Fitting a nanobody to a Lishizhenia glyoxalase

The surface this nanobody covered was a mostly helical patch on a glyoxalase from Lishizhenia, rich in charged side chains and bordered by a loop. The structures and binding outcomes here were all predictions, with no experimental measurements behind them.

Target sequence: MTNDEHLLALRTFEADIKANKSEVEEFQHRVLRPVLKHLNEKLLALIAQETHFQLLLKKSLPAKEKELELRNFIKKNKHFKFTSIGLTCALFTTEEFEFYLAHKKDLDKRISQMVEERVVSQF

Starting nanobody: EVQLVESGGGLVQAGGSLRLSCAASGSISSSFEVGWYRQAPGKQRVVVASIYRDGEIIYSNSVKGRFTISRDNAKNTVYLQMNSLKPEDTAVYYCWLWDALDLDYWGQGTQVTVSS

Folding the sequences together gives this model.
């Protein structure tokens, strides 16, 4: 079994819908969703160990204000952002990684947005 | 859990307009991406338009310039304004919502039929 076949075997989710008009949107649903699902627990553990994040979770705030503060913390946390992107890309097949490099700016943005949603929705 | 209910479909002459609505039972503001797909008879379900939480909008090339997607978070409703309708727009239109995780939510669909 090739390395790429092993990486594909980690994916237990397949999105129902394909984006017919944008290669980046198609990649988002075919590749990013199952990869981020696989990484879910590690991504949560990574941010949850940060003391400042823990303090934000303990604040007595209305739900809407707490969500905004969590999103702002994640957006400003460049270490978490780039670590999350690296973890995600490490699970791409060779062909997927080449596509990623060709669309890096757009895909870095999308990965960061999707990781932010995963964190906010689960804390 | 989110439930989606579409309305506004029907029969219309070519060149006409329809406005589809999709009411959500849960908060649409928690969604990462929400939009519309359609399925013509014997064809695969394909994207029509979607709107992201950050306001980014994506249209398929076949509807760009004729259809407009919008949402009203206060009413938990997504709209599709369809102008200059063509017979090839005939399909069942499905509202769709994705929370950036593992779950996709689908409505039951509303029929749009465009006669020549």
């Amino acid at each position: 079994m090739t390395n790429d076949e092993h990486l594909l075997a980690l994916r237990t989710f397949e999105a129902d819908i394909k984006a017919n008009k944008s290669e980046v949107e198609e990649f988002q649903h075919r590749v990013l969703r199952p990869v981020l699902k696989h990484l879910n627990e590690k991504l949560l553990a990574l941010i949850a160990q940060e003391t400042h994040f823990q303090l934000l979770l303990k604040k007595s705030l209305p739900a809407k204000e707490k969500e905004l503060e969590l999103r702002n913390f994640i957006k400003k946390n460049k270490h978490f952002k780039f670590t999350s992107i690296g973890l995600t890309c490490a699970l791409f097949t060779t062909e997927e990684f080449e596509f990623y490099l060709a669309h890096k700016k757009d895909l870095d943005k999308r990965i960061s947005q999707m990781v932010e949603e995963r964190v906010v929705s689960q804390f | 859990e989110v439930q989606l209910v579409e309305s506004g479909g029907g029969l219309v002459q070519a060149g006409g307009s329809l406005r589809l609505s999709c009411a959500a039972s849960g908060s649409i503001s928690s969604s990462f991406e929400v939009g519309w797909y359609r399925q013509a008879p014997g064809k695969q379900r394909v994207v029509v338009a979607s709107i992201y939480r950050d306001g980014e909008i994506i249209y398929s090339n076949s509807v760009k310039g004729r259809f407009t997607i919008s949402r009203d978070n206060a009413k938990n409703t997504v709209y599709l304004q369809m102008n200059s309708l063509k017979p090839e727009d005939t399909a069942v239109y499905y509202c769709w919502l994705w929370d950036a995780l593992d779950l996709d939510y689908w409505g039951q669909g509303t029929q749009v039929t465009v006669s020549s």

Residues are numbered sequentially along each chain, not by an antibody scheme. Every mutation was in the binder, and each variant was built on and compared with the baseline, the best design up to that point.

1. The F32->W/Y52->A/E56->D variant was predicted to bind far less tightly than the baseline. In CDR1, F32 had rested against target R110, Q113, M114 and E117. In CDR2, Y52 had hydrogen-bonded to target E25 and Q28, and E56 had paired with target R110. Enlarging one ring, deleting another and shortening the acid could each have hurt, but the variant had no reliable pose to examine.

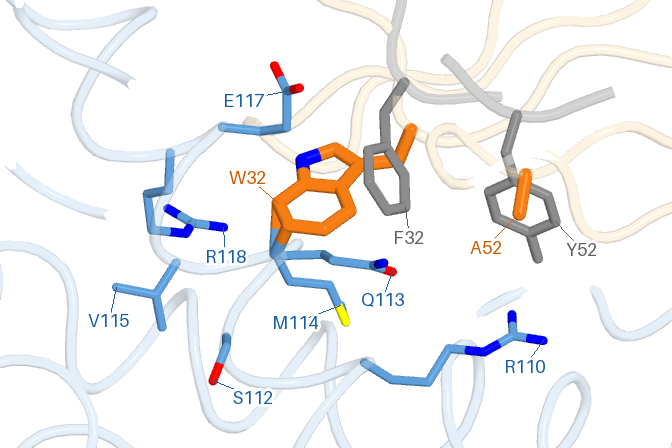
F32->W and Y52->A near target R110, Q113, M114 and E117, with old side chains gray, new ones orange and target residues blue. Each close-up shows one of several predicted models, with close polar atoms joined by dashes; the text follows the consensus of the predictions, so the two can differ.

2. For D54->V/I58->M/D104->N, the predicted binding outlook was strongly negative. D54 in CDR2 had hydrogen-bonded to target Q113, I58 had leaned on target E25, and D104 in CDR3 had formed a salt bridge with target R33. Valine's side chain cannot hydrogen-bond and asparagine has no charge, but no convincing complex emerged and the blame could not be divided.

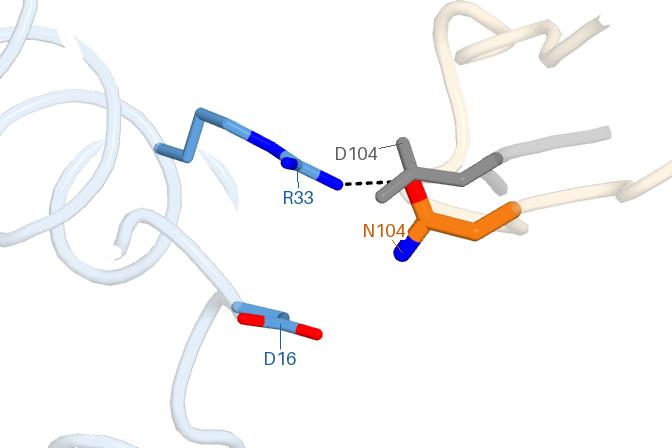
D104->N beside target D16 and R33.

3. With L101->S in place, modelled binding was much weaker. This CDR3 leucine had lain against target R118, and the serine variant found no dependable pose. Arginine has a greasy stem beneath its charged tip, which a small polar serine would probably cover poorly.

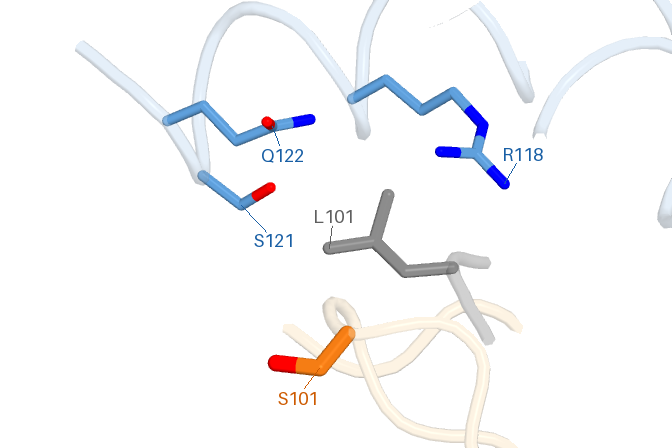
L101->S beside target R118, S121 and Q122.

4. The interaction made by the S50->Q variant lost much of its predicted strength. S50 in CDR2 had no lasting target contact, and the variant could not be placed with confidence, so contacts offered no explanation. The longer glutamine may have crowded its neighbours.

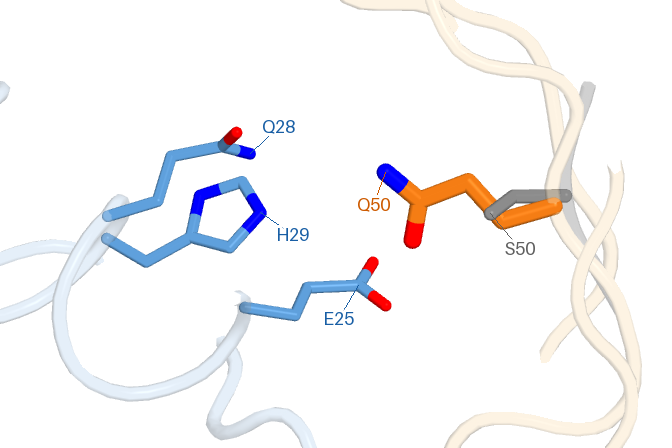
S50->Q near target E25, Q28 and H29, with the variant laid onto the earlier design's pose.

5. Once E33->L/L103->E/D104->K was introduced, the nanobody was expected to be a far weaker binder. Leucine in CDR1 gave up the hydrogen bonds E33 had made to target Q28 and H29. In CDR3, E103 gained a salt bridge with target K37, but K104 lost the one to target R33 and only grazed target F13, E14 and D16. The whole pose shifted, carrying binder F32 from target R110, Q113 and M114 over to I17, H29 and R33. The new charge pair apparently did not make up for the disruption.

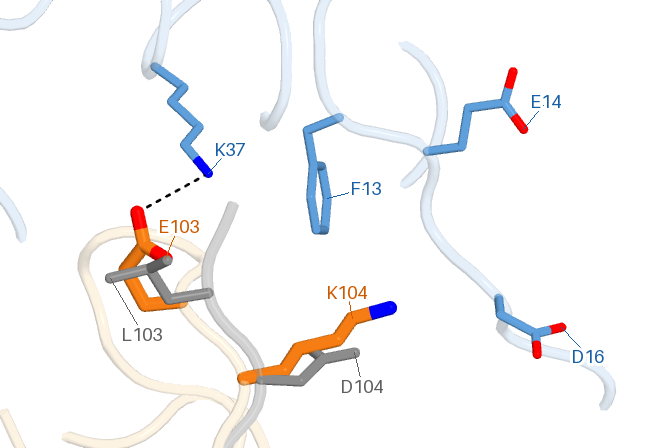
D104->K and L103->E near target F13, E14, D16 and K37, with the old binder laid onto the new pose.

6. The S50->V variant's computed engagement with the target faded sharply. As with glutamine, no trustworthy pose was found. Both a polar and a nonpolar replacement had now fared badly, suggesting that serine's small size mattered even without a steady contact.

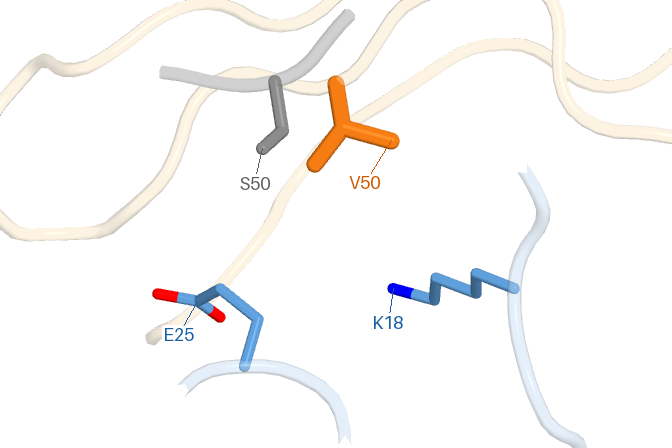
S50->V near target K18 and E25.

7. The E33->Q variant was predicted to bind more tightly and became the baseline. E33 had hydrogen-bonded to target Q28 and H29 while sitting close to another acid, target E25. Glutamine, similar in shape but neutral, kept the bond to Q28 and traded H29 for E25. Turning a repulsion into a hydrogen bond probably outweighed the packing that binder R53 lost against target R71 and E117.

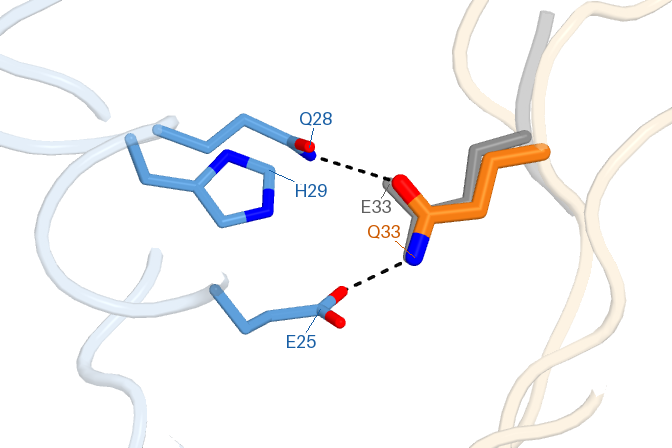
E33->Q beside target E25, Q28 and H29.

8. For R53->Y, the modelled outlook was strongly negative. This CDR2 arginine had sat near the like-charged target R71 but also formed a salt bridge with target E117. Tyrosine gave up both and settled against target Q113. The salt bridge seemed worth more than relief from the repulsion.

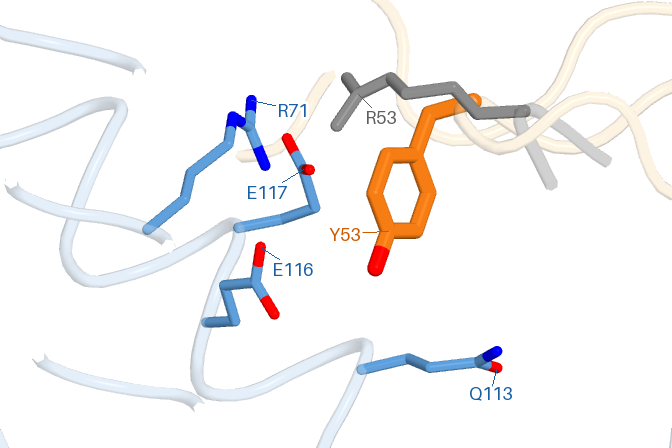
R53->Y among target R71, Q113, E116 and E117.

9. With W98->Q in place, predicted binding was far weaker, and no credible pose remained. This CDR3 tryptophan had spanned target Q28, H29, R33 and M114, bridging two helical stretches. A slim, polar glutamine presumably could not replace that broad ring.

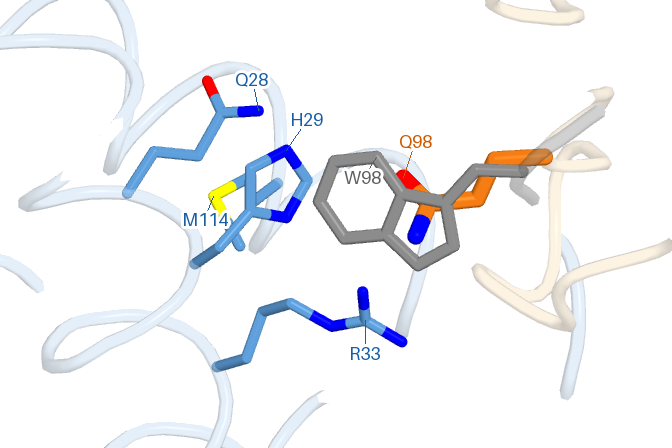
W98->Q near target Q28, H29, R33 and M114, with the variant laid onto the earlier design's pose.

10. The interaction made by the Q33->I variant lost predicted strength. The hydrogen bonds to target E25 and Q28 vanished, leaving isoleucine just brushing Q28. Avoiding a negative charge here was apparently not enough, and the site also favored a hydrogen-bonding partner.

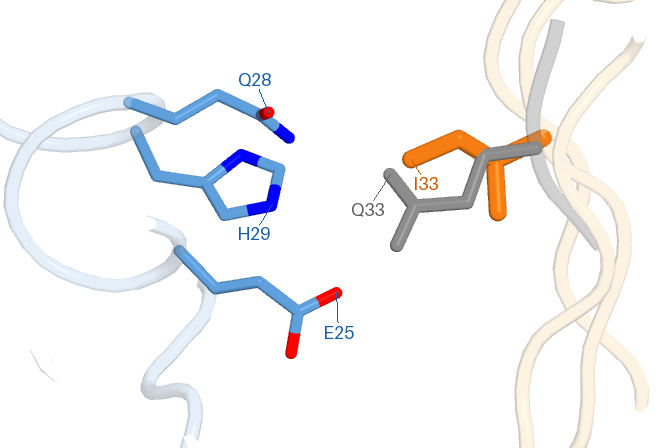
Q33->I beside target E25, Q28 and H29.

11. Once Q33->R/D99->E/D102->W was introduced, the nanobody became a much weaker binder in the model. Q33 had bonded to target E25 and Q28. In CDR3, D99 had only skimmed target E117, while D102 had touched target K37 and paired with target R118. Tryptophan could not keep that salt bridge, and arginine may have been too long for its site, but without a reliable pose the cause stayed open.

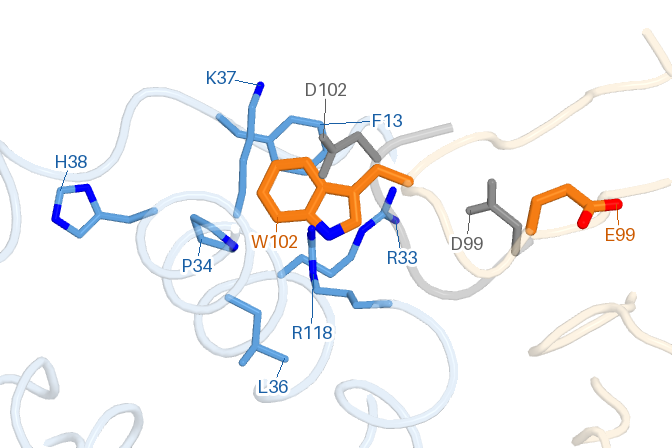
D102->W and D99->E near target R33, K37 and R118, with the variant laid onto the earlier design's pose.

12. The F32->Q/Y52->Q/W98->T variant's predicted engagement fell steeply, with no convincing complex. These aromatic rings had covered much of the helical patch, from target Q28 and H29 across to R110 and M114. Smaller polar side chains likely left that surface bare, though only position 98 had been tested alone.

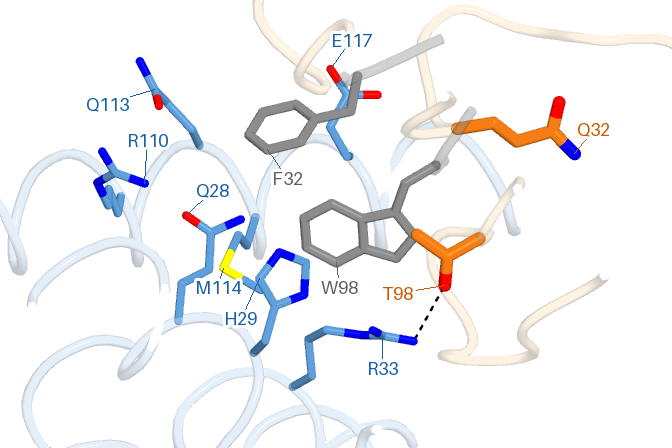
W98->T and F32->Q near target Q28, H29, R33, R110, M114 and E117.

13. The D102->Q variant was predicted to bind less tightly than the baseline. Glutamine left target K37 and R118 for target R33, where it packed and made a hydrogen bond involving the backbone, and binder Y52 gained packing on target Q28. These gains apparently fell short of the lost salt bridge to R118.

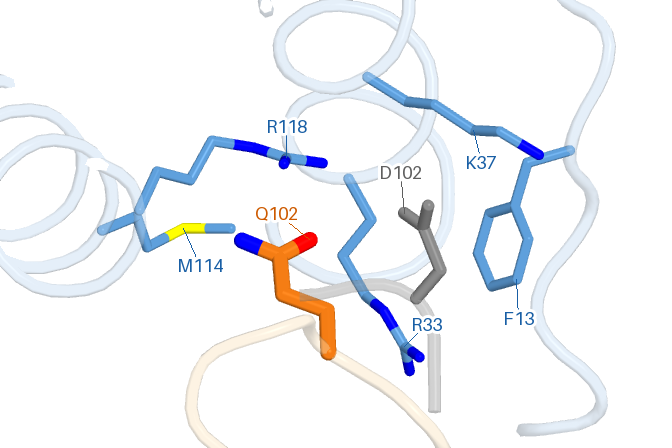
D102->Q among target R33, K37 and R118.

14. For A100->G, the computed outlook was positive, and this became the baseline. The CDR3 alanine had pressed on target E117, whereas glycine hardly reached target M114. The neighbouring binder L101, however, picked up contacts with target E117 and S121. Removing the methyl group may have given the loop the room or flexibility to seat that leucine better.

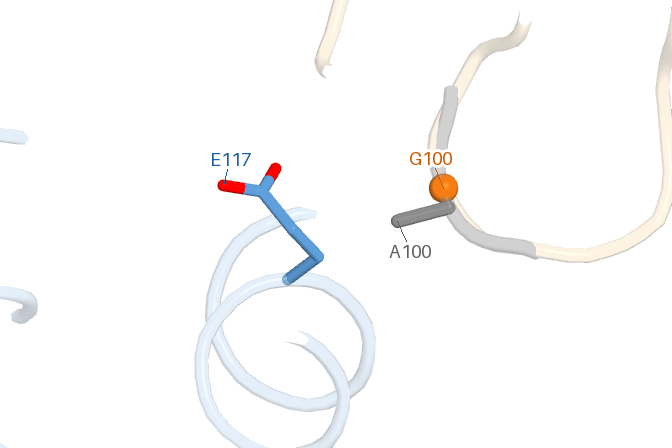
A100->G beside target E117.

15. With L103->I in place, predicted binding was about the same, so the baseline stayed. Both side chains only grazed target R33, and swapping isomers at the edge of the interface changed little.

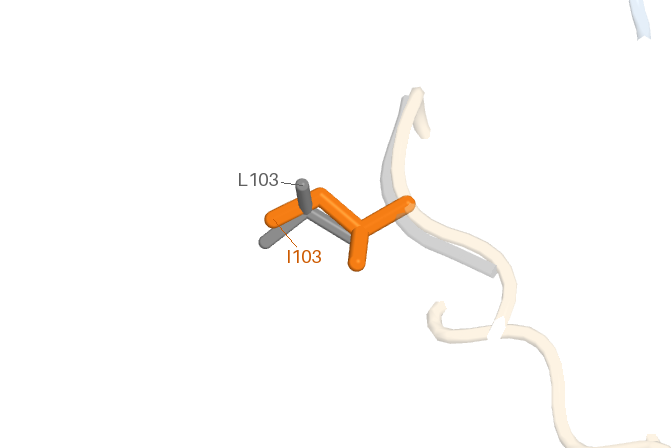
L103->I, with no target residue close enough to be drawn.

16. The interaction made by the L101->T variant roughly kept the baseline's predicted strength and was not carried forward. Threonine lost target S121 but still lay against target E117 and R118. Its extra methyl group may have supplied packing that serine could not, although serine had been tested before G100 arrived.

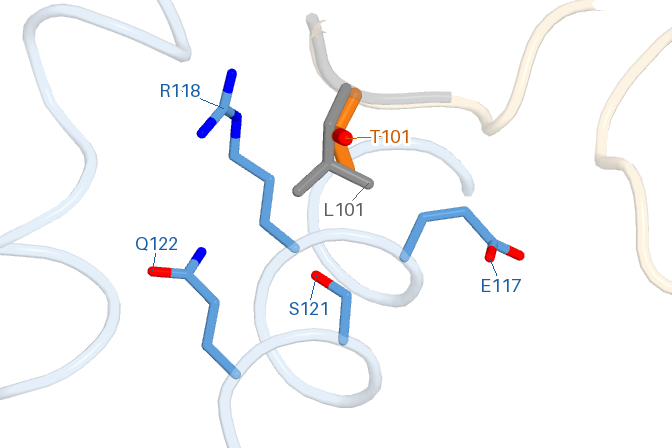
L101->T beside target E117, R118 and S121.

17. Once E56->D/I58->F/L101->V was introduced, the nanobody was predicted to be a tighter binder, and all three mutations entered the baseline. E56 had by then been pairing with target K109 and R110, and the shorter D56 kept only K109. Where I58 had scarcely met target E25, the larger F58 covered both E23 and E25. V101, like threonine, held target E117 and R118 but lost S121. Binder framework residue V47 also gained a backbone-to-backbone hydrogen bond with target K18 and packing on A19. The wider contact with the target's loop plausibly helped, but no single mutation could be credited.

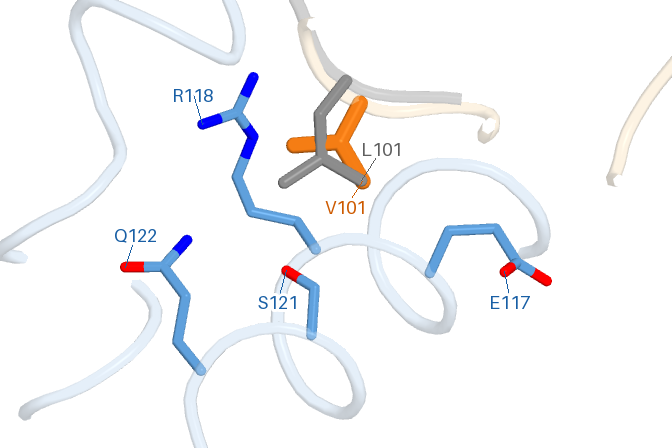
L101->V beside target E117, R118 and S121.

18. The Y52->W/R53->Y/D56->Q variant's modelled engagement weakened greatly. W52 lay against target Q28, R110 and Q113 but lacked tyrosine's hydrogen bonds to E25 and Q28. Y53 and Q56 made only glancing contacts, losing the salt bridges to target E117 and K109. Binder D54 also lost its pairing with K109, and binder F32 and W98 lost some packing. New contacts with target K18 and E23 apparently did not compensate. R53->Y had been costly alone, so the other mutations' effects remained uncertain.

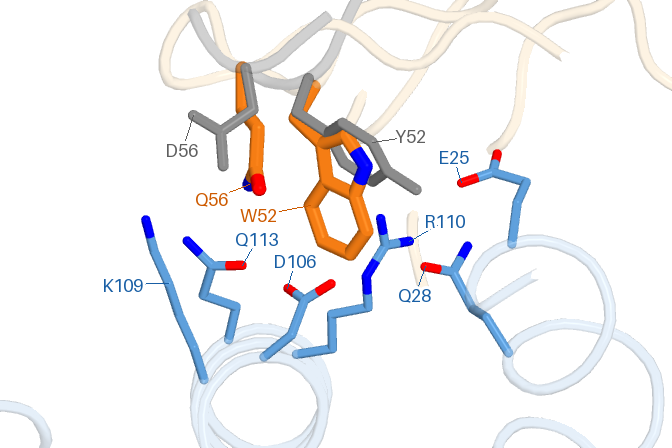
Y52->W and D56->Q near target E25, Q28, K109, R110 and Q113.

The best design was variant 17, carrying E33->Q/E56->D/I58->F/A100->G/L101->V. It had a confidently modelled interface and was predicted to bind far better than the starting nanobody.

Final nanobody: EVQLVESGGGLVQAGGSLRLSCAASGSISSSFQVGWYRQAPGKQRVVVASIYRDGDIFYSNSVKGRFTISRDNAKNTVYLQMNSLKPEDTAVYYCWLWDGVDLDYWGQGTQVTVSS

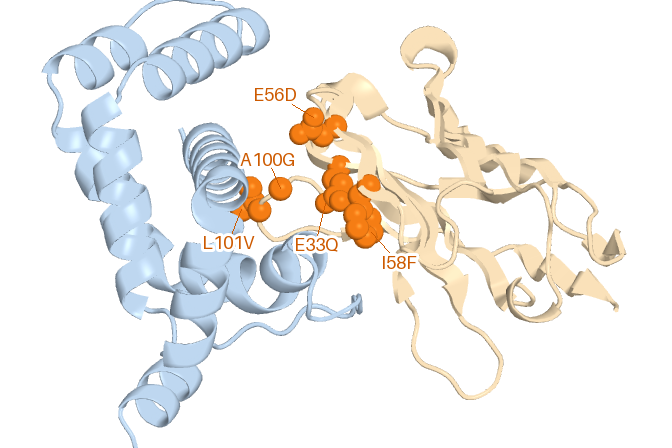
The final complex, with the target pale blue, the binder pale orange and side chains that differ from the start as orange spheres.

For this target, the predictions favored an aromatic core on the helices, made of binder F32, Y52 and W98, with the clearest evidence for W98. Around it they favored complementary charges: binder R53 for target E117, D102 for target R118 and, less directly tested, D104 for target R33 and D54 and D56 for target K109. Binder position 33 did best as a neutral, hydrogen-bonding glutamine facing target E25 and Q28. Position 50 favored serine, which ended up bonded to target E25, position 100 favored glycine, and position 101 accepted leucine, threonine or valine against target E117 and R118. Binder F58 and framework residues Y37, Q44, V47 and W106 extended the interface along the target's loop. The predictions argued against shrinking the core rings, giving up the salt bridges to target E117 and R118, enlarging binder position 50, or putting serine at 101 or an acidic or greasy side chain at 33.